Interviewer: The target is the penicillinase repressor: MKKLSKRENQIMIALWNSSVPLSASALKKNLDEDVSIYTIQQVLQKLLKKDYIKVDRIVQHEKALMREYVPVISQVEYITSFVNQKTSFELASNFIKETDNLDAIIELEKLINIKLKEKGIK

The starting minibinder is: SLSPAELEALKKRFFELARRFSEAAEKARAAGDEKLADYIQKKFYELFLGDNDEVYMDGLSEDEVKSKLAKIAAQPDVLALVERVLAQ

All structures and binding effects here are computed predictions, not measurements.

The first design puts leucine in place of Ala18 and tyrosine in place of Leu49. Both original residues touch target Leu65, and Leu49 also meets target Ile58, Met66 and Arg67. What is the expected outcome?

Designer: Binding is likely far weaker than at the start, and no reliable bound arrangement emerges. Larger side chains may crowd target Leu65, though either mutation could be responsible.

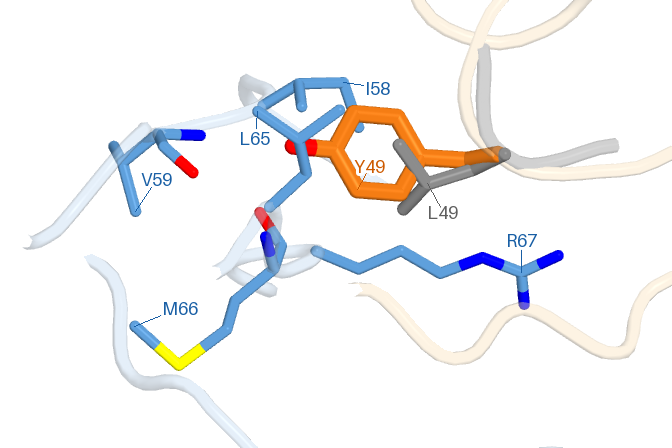
Tyrosine (orange) in place of Leu49 (gray), overlaid on the earlier pose, with target Ile58, Leu65, Met66 and Arg67 in blue. The close-ups each come from a single predicted structure, whose polar contacts are dashed; some don't hold up in repeat predictions, and the text doesn't count them.

Interviewer: Next come phenylalanine in place of that same Leu49 and lysine in place of Glu54, which hydrogen-bonds to target Ser25 and touches Met66. Do they compromise binding?

Designer: Yes, severely, according to the prediction, which cannot place the binder with confidence. The ring may fit poorly, but the charge reversal could also contribute.

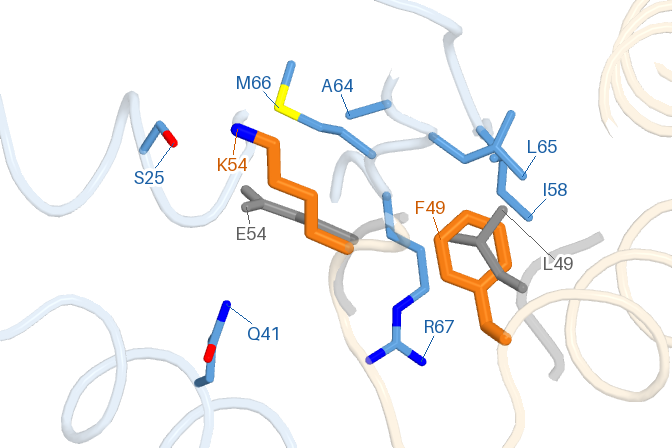
Phenylalanine in place of Leu49 and lysine in place of Glu54, with target Ser25, Ile58 and Met66.

Interviewer: Take serine in place of Ala5, which has no stable target contact, and valine in place of binder Gln41, which touches target Arg57 and hydrogen-bonds to the Ile58 backbone. Does this design retain less affinity?

Designer: No, it is predicted to hold more, and becomes the current lead. Val41, on the second helix, rests against target Val55, Asp56 and Arg57. Binder Arg29 gains a hydrogen bond to the target's Asp56 backbone, and binder Asp38 a salt bridge with target Lys54. Ser5 makes no lasting contact, so valine's fit against the target strand is the likelier cause.

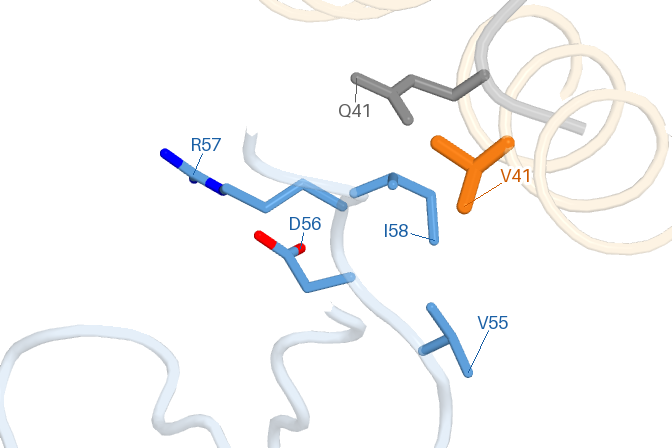
Valine in place of binder Gln41, with target Val55, Asp56, Arg57 and Ile58.

Interviewer: Binder Leu49 now touches target Ile58, Leu65 and Arg67. Does tyrosine in its place, alone, help or hurt?

Designer: It hurts predicted binding badly, leaving no dependable model of the complex. This mutation is enough by itself, probably because the patch suits leucine better than a long ring with a polar tip.

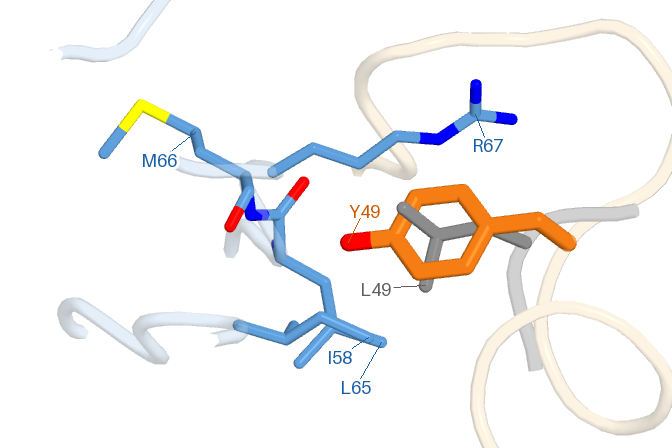
Tyrosine in place of Leu49, with target Ile58, Leu65, Met66 and Arg67.

Interviewer: Consider lysine in place of Arg29 and methionine in place of binder Val55. The arginine bonds to the target's Asp56 backbone near the positive Lys54, and the valine pairs backbones with target Leu65. Is association weakened or strengthened?

Designer: Neither, as modelled, so the current lead stays. Lys29 keeps the hydrogen bond and adds a salt bridge with target Asp56. Met55 keeps the backbone pairing, which presumably depends little on the side chain.

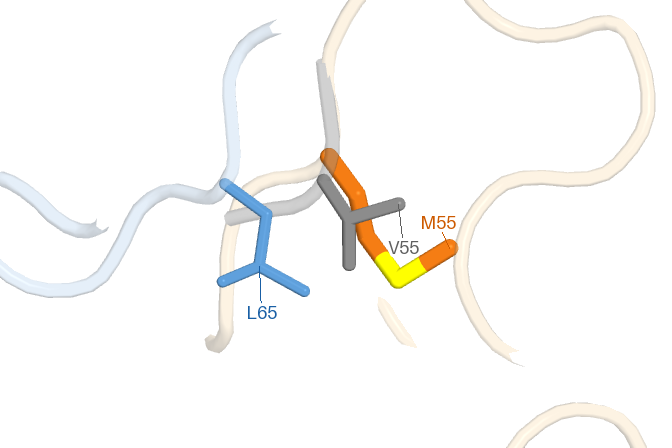
Methionine in place of binder Val55, with target Leu65.

Interviewer: Binder Val41 lies against target Val55, Asp56 and Arg57. Should aspartate in its place count as a gain of binding?

Designer: No, it is expected to lose binding. Asp41 has no stable contact, and the links from binder Arg29 and Asp38 disappear. A carboxylate probably packs poorly here and may be repelled by target Asp56.

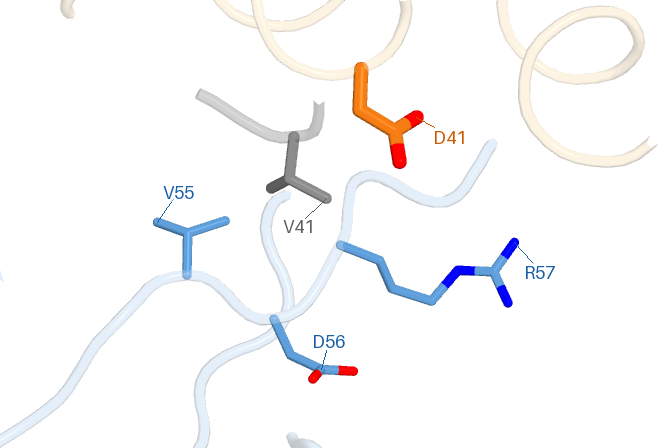
Aspartate in place of Val41, with target Val55, Asp56 and Arg57.

Interviewer: What do you expect from tyrosine in place of Phe15 and valine in place of Phe44? The first ring touches target Gln60, Lys63, Ala64 and Leu65, and the second target Ile58.

Designer: Binding is likely comparable, and neither mutation is kept. Tyr15 loses target Lys63 but adds a backbone hydrogen bond with Gln60, while Val44 still reaches target Ile58. Enough packing seems to survive.

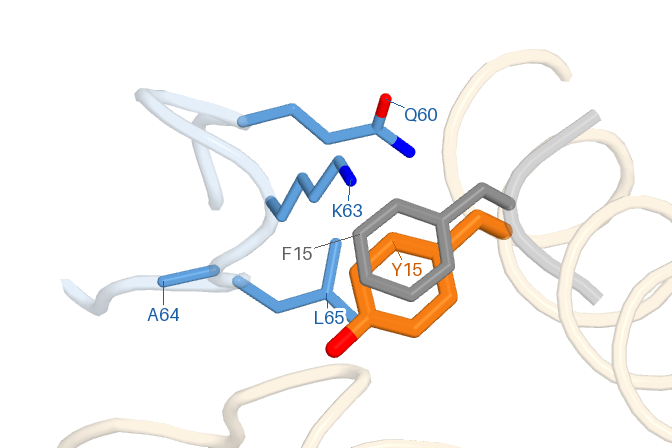
Tyrosine in place of Phe15, with target Gln60, Lys63, Ala64 and Leu65.

Interviewer: On the binder's strand, Glu54 bonds to target Ser25 and touches Met66. Does valine in its place compromise binding?

Designer: No, it is a predicted improvement, and this becomes the current lead. Val54 gives up the hydrogen bond but stays against target Met66, and the backbone of binder Asp51 now bonds to target Gln45. Valine favors strands and plausibly makes a better nonpolar partner for methionine.

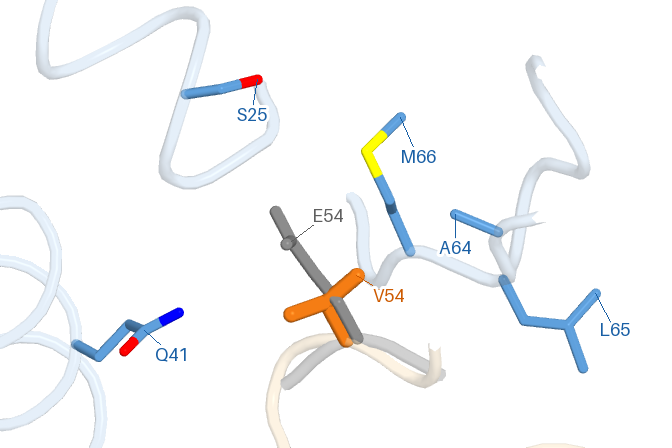
Valine in place of Glu54, with target Ser25 and Met66.

Interviewer: Now methionine in place of Asp53 and isoleucine in place of Val54. The aspartate, in a loop, hydrogen-bonds to target Gln41 and Tyr69 and pairs backbones with Arg67. The valine touches target Met66. Is less affinity retained?

Designer: Yes, far less is predicted. Met53 keeps the backbone pairing and lies against target Gln41, Leu44, Gln45, Arg67 and Tyr69, while Ile54 still meets target Met66. Added packing apparently cannot replace aspartate's hydrogen bonds, although isoleucine may share the blame.

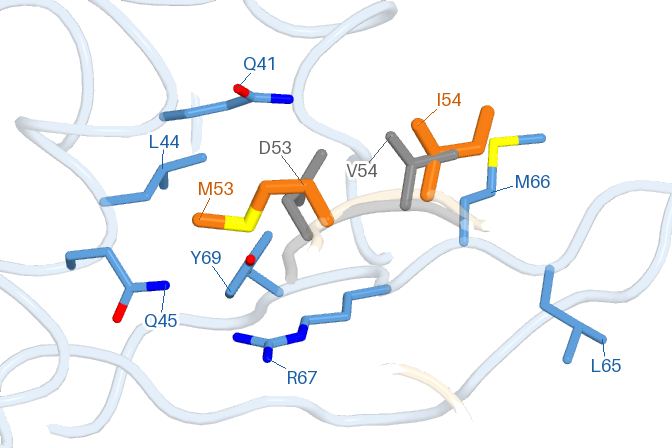
Methionine in place of Asp53 and isoleucine in place of Val54, with target Gln41, Met66 and Tyr69.

Interviewer: Binder Phe44 and Leu49 both touch target Ile58, and the leucine also meets target Leu65. Does methionine in place of Phe44, with tyrosine in place of Leu49, help or hurt?

Designer: It hurts greatly in the prediction, and the binder's position becomes uncertain. Tyrosine was already damaging alone, so this says little about methionine.

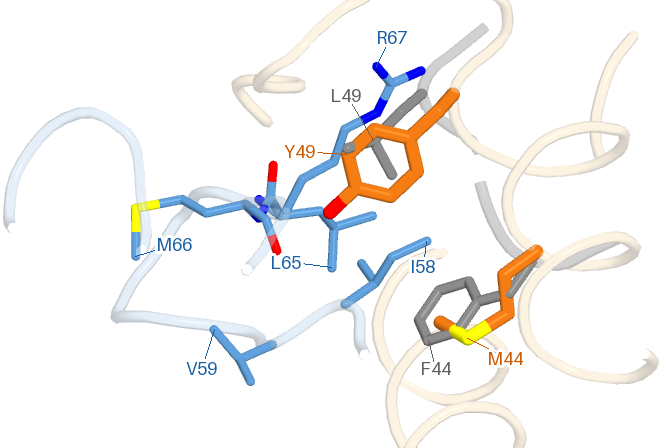
Tyrosine in place of Leu49 and methionine in place of Phe44, with target Ile58, Leu65 and Arg67.

Interviewer: Next are asparagine in place of Asp51, whose backbone bonds to target Gln45, and tryptophan in place of Asp53, the partner of target Gln41 and Tyr69. Do they weaken or strengthen association?

Designer: They weaken the modelled association sharply. Asn51 only grazes target Arg67. Trp53 keeps the backbone pairing and leans on target Ala24, Ile37, Gln41 and Met66. The lost hydrogen bonds at either position could explain the drop.

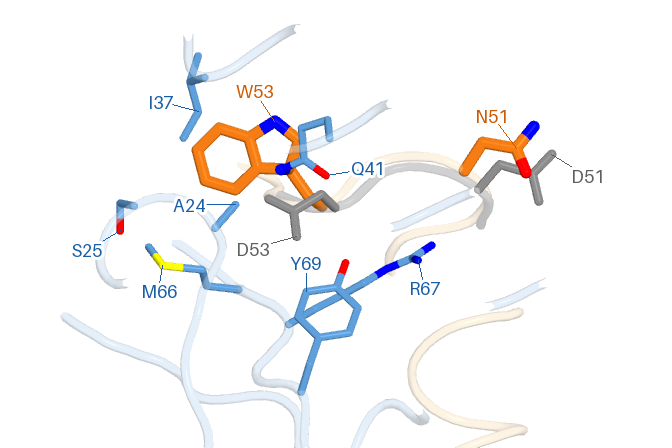
Tryptophan in place of Asp53 and asparagine in place of Asp51, with target Ala24, Ile37, Gln41 and Arg67.

Interviewer: Is there a gain from glutamate in place of Asp51 and tryptophan in place of Val54? The originals contact target Gln45 and Met66, respectively.

Designer: No, a loss of binding is predicted. Glu51 keeps its backbone bond, and Trp54 touches target Ala64 as well as Met66. The contacts do not explain this result.

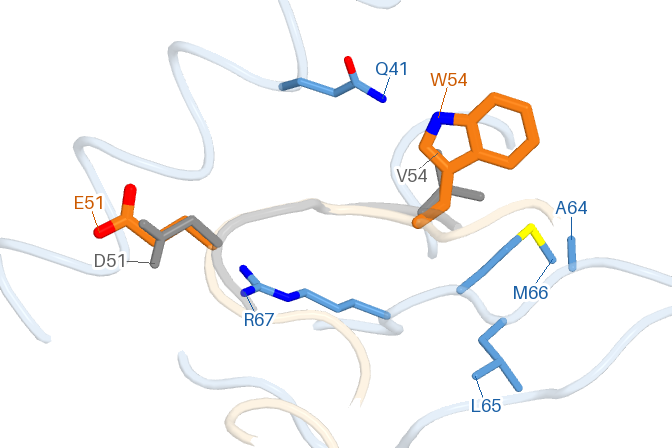
Tryptophan in place of Val54 and glutamate in place of Asp51, with target Ala64, Met66 and Arg67.

Interviewer: What is expected for aspartate in place of Asn52, a loop residue whose backbone bonds to target Arg67?

Designer: Binding likely matches the current lead, which stays. Asp52 makes the same bond, so the side chain seems to matter little.

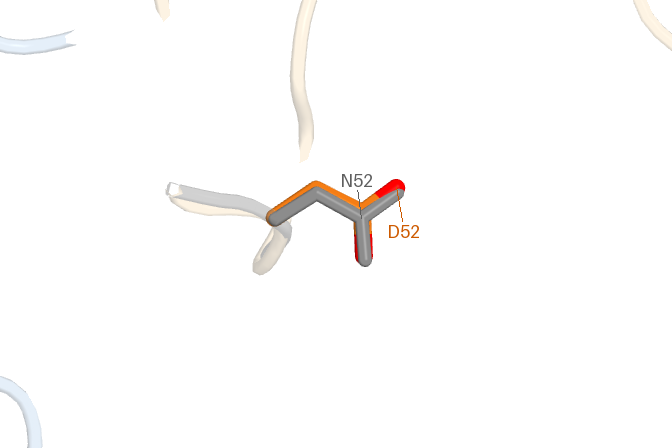
Aspartate in place of Asn52, with no target residue near enough to draw.

Interviewer: Take leucine in place of Phe44, which touches target Ile58, and phenylalanine in place of Asp53, which bonds to target Gln41, Tyr69 and Arg67. Is binding compromised?

Designer: Yes, computed binding falls. Binder Leu44 still reaches target Ile58, but Phe53 rests on target Gln41 and Gln45 with none of the former hydrogen bonds. That loss is the likelier cause, though the mutations are not separated.

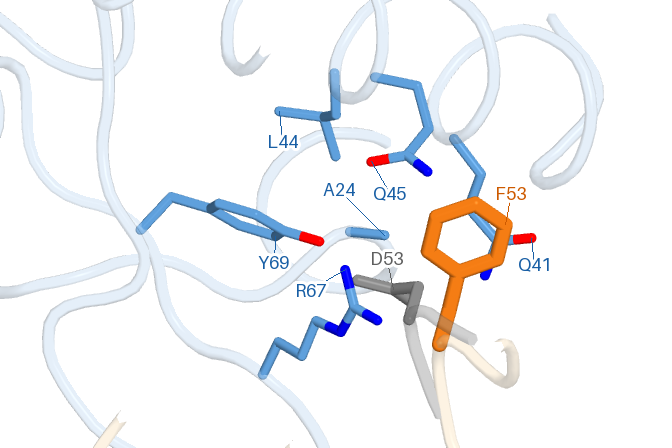
Phenylalanine in place of Asp53, with target Gln41, Gln45, Arg67 and Tyr69.

Interviewer: On the second helix, consider lysine in place of Ala37, which has no lasting contact, and aspartate in place of Tyr45, which touches target Val55 and Ile58. Does this design retain less affinity?

Designer: No, it is expected to hold more, and becomes the current lead. Lys37 forms a salt bridge with target Asp56, despite sitting near target Lys54. Asp45 still touches target Ile58 and forms a salt bridge with Arg67. Binder Arg29 also pairs with target Asp56. Better charge matching probably helps, but neither mutation can be credited alone.

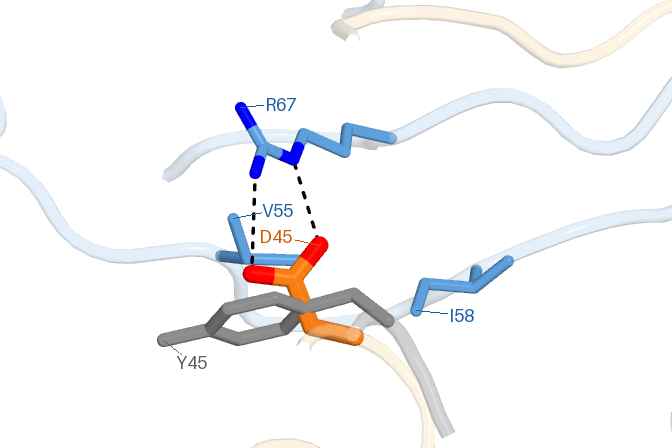
Aspartate in place of Tyr45, with target Val55, Ile58 and Arg67.

Interviewer: Does arginine in place of Asp45, with tyrosine in place of Asp53, help or hurt? The first aspartate pairs with target Arg67, and the second bonds to target Gln41 and Tyr69.

Designer: It is predicted to hurt. Arg45 lies against target Val55 and Arg67, bringing positive charges together. Tyr53 touches target Ala24, Ile37 and Gln41, with only its backbone bond preserved. Repulsion and missing hydrogen bonds may both contribute.

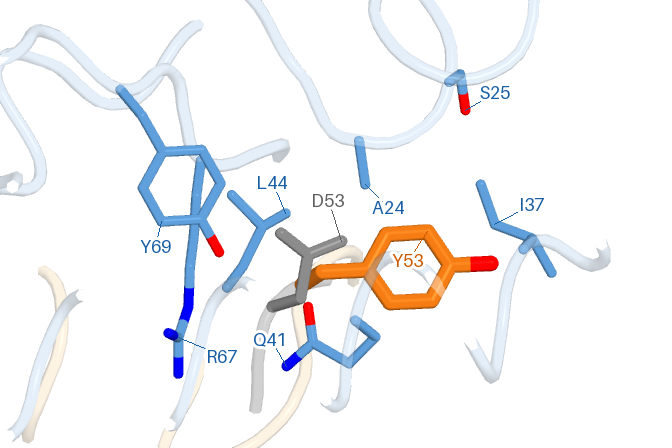
Tyrosine in place of Asp53, with target Ala24, Ile37, Gln41 and Tyr69.

Interviewer: Consider aspartate in place of Arg29, the partner of target Asp56, and tyrosine in place of Leu49, which touches target Ile58, Leu65 and Arg67. Is association weaker or stronger?

Designer: Far weaker, as modelled. Asp29 loses stable contact, perhaps repelled by target Asp56. Tyr49 bonds to the target backbone at Leu65, Met66 and Arg67, but binder Gly50 and Asp53 lose their backbone bonds to that arginine. Accommodating the ring may displace the loop.

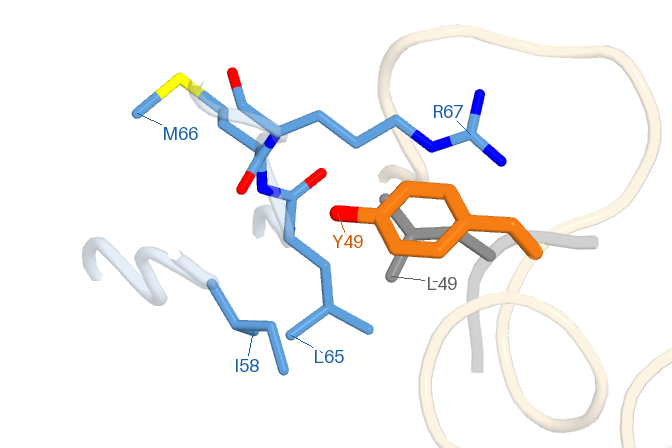
Tyrosine in place of Leu49, beside target Ile58, Leu65, Met66 and Arg67.

Interviewer: Which design comes out best overall?

Designer: The one carrying Ser5, Lys37, Val41, Asp45 and Val54. It has a confidently modelled interface and is predicted to bind far better than the start. Its sequence is: SLSPSELEALKKRFFELARRFSEAAEKARAAGDEKLKDYIVKKFDELFLGDNDVVYMDGLSEDEVKSKLAKIAAQPDVLALVERVLAQ

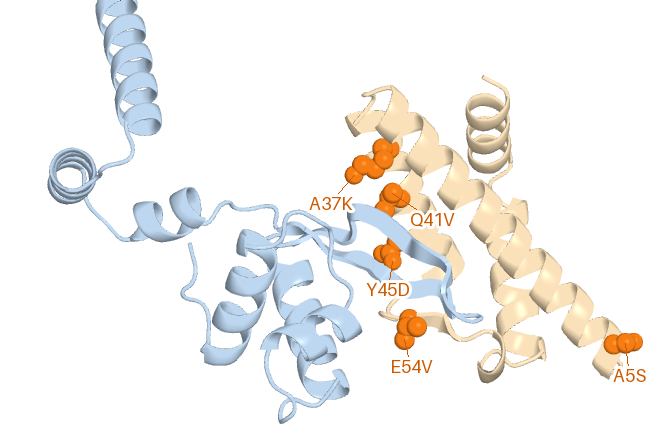
The final complex, with the target pale blue, the binder pale orange and side chains that differ from the start as orange spheres.

Interviewer: What does this target want from a binder?

Designer: The predictions favor modestly sized nonpolar side chains at the packing sites: Leu49 against target Ile58 and Leu65, Val41 against target Val55, and Val54 against target Met66. They also favor Asp53 for its hydrogen bonds to target Gln41 and Tyr69, amid backbone pairing with target Lys63, Leu65 and Arg67. Around these, they lean toward positive residues at binder positions 29 and 37, facing target Asp56, and a negative one at 45, facing target Arg67. Binder positions 15, 44, 52 and 55 tolerate some change.

The clearest things to avoid in the binder are tyrosine at 49 and aspartate at 41. Large replacements for Asp53, tryptophan at 54 and reversed charges at 29 or 45 also look unfavorable, though each appears only alongside another mutation.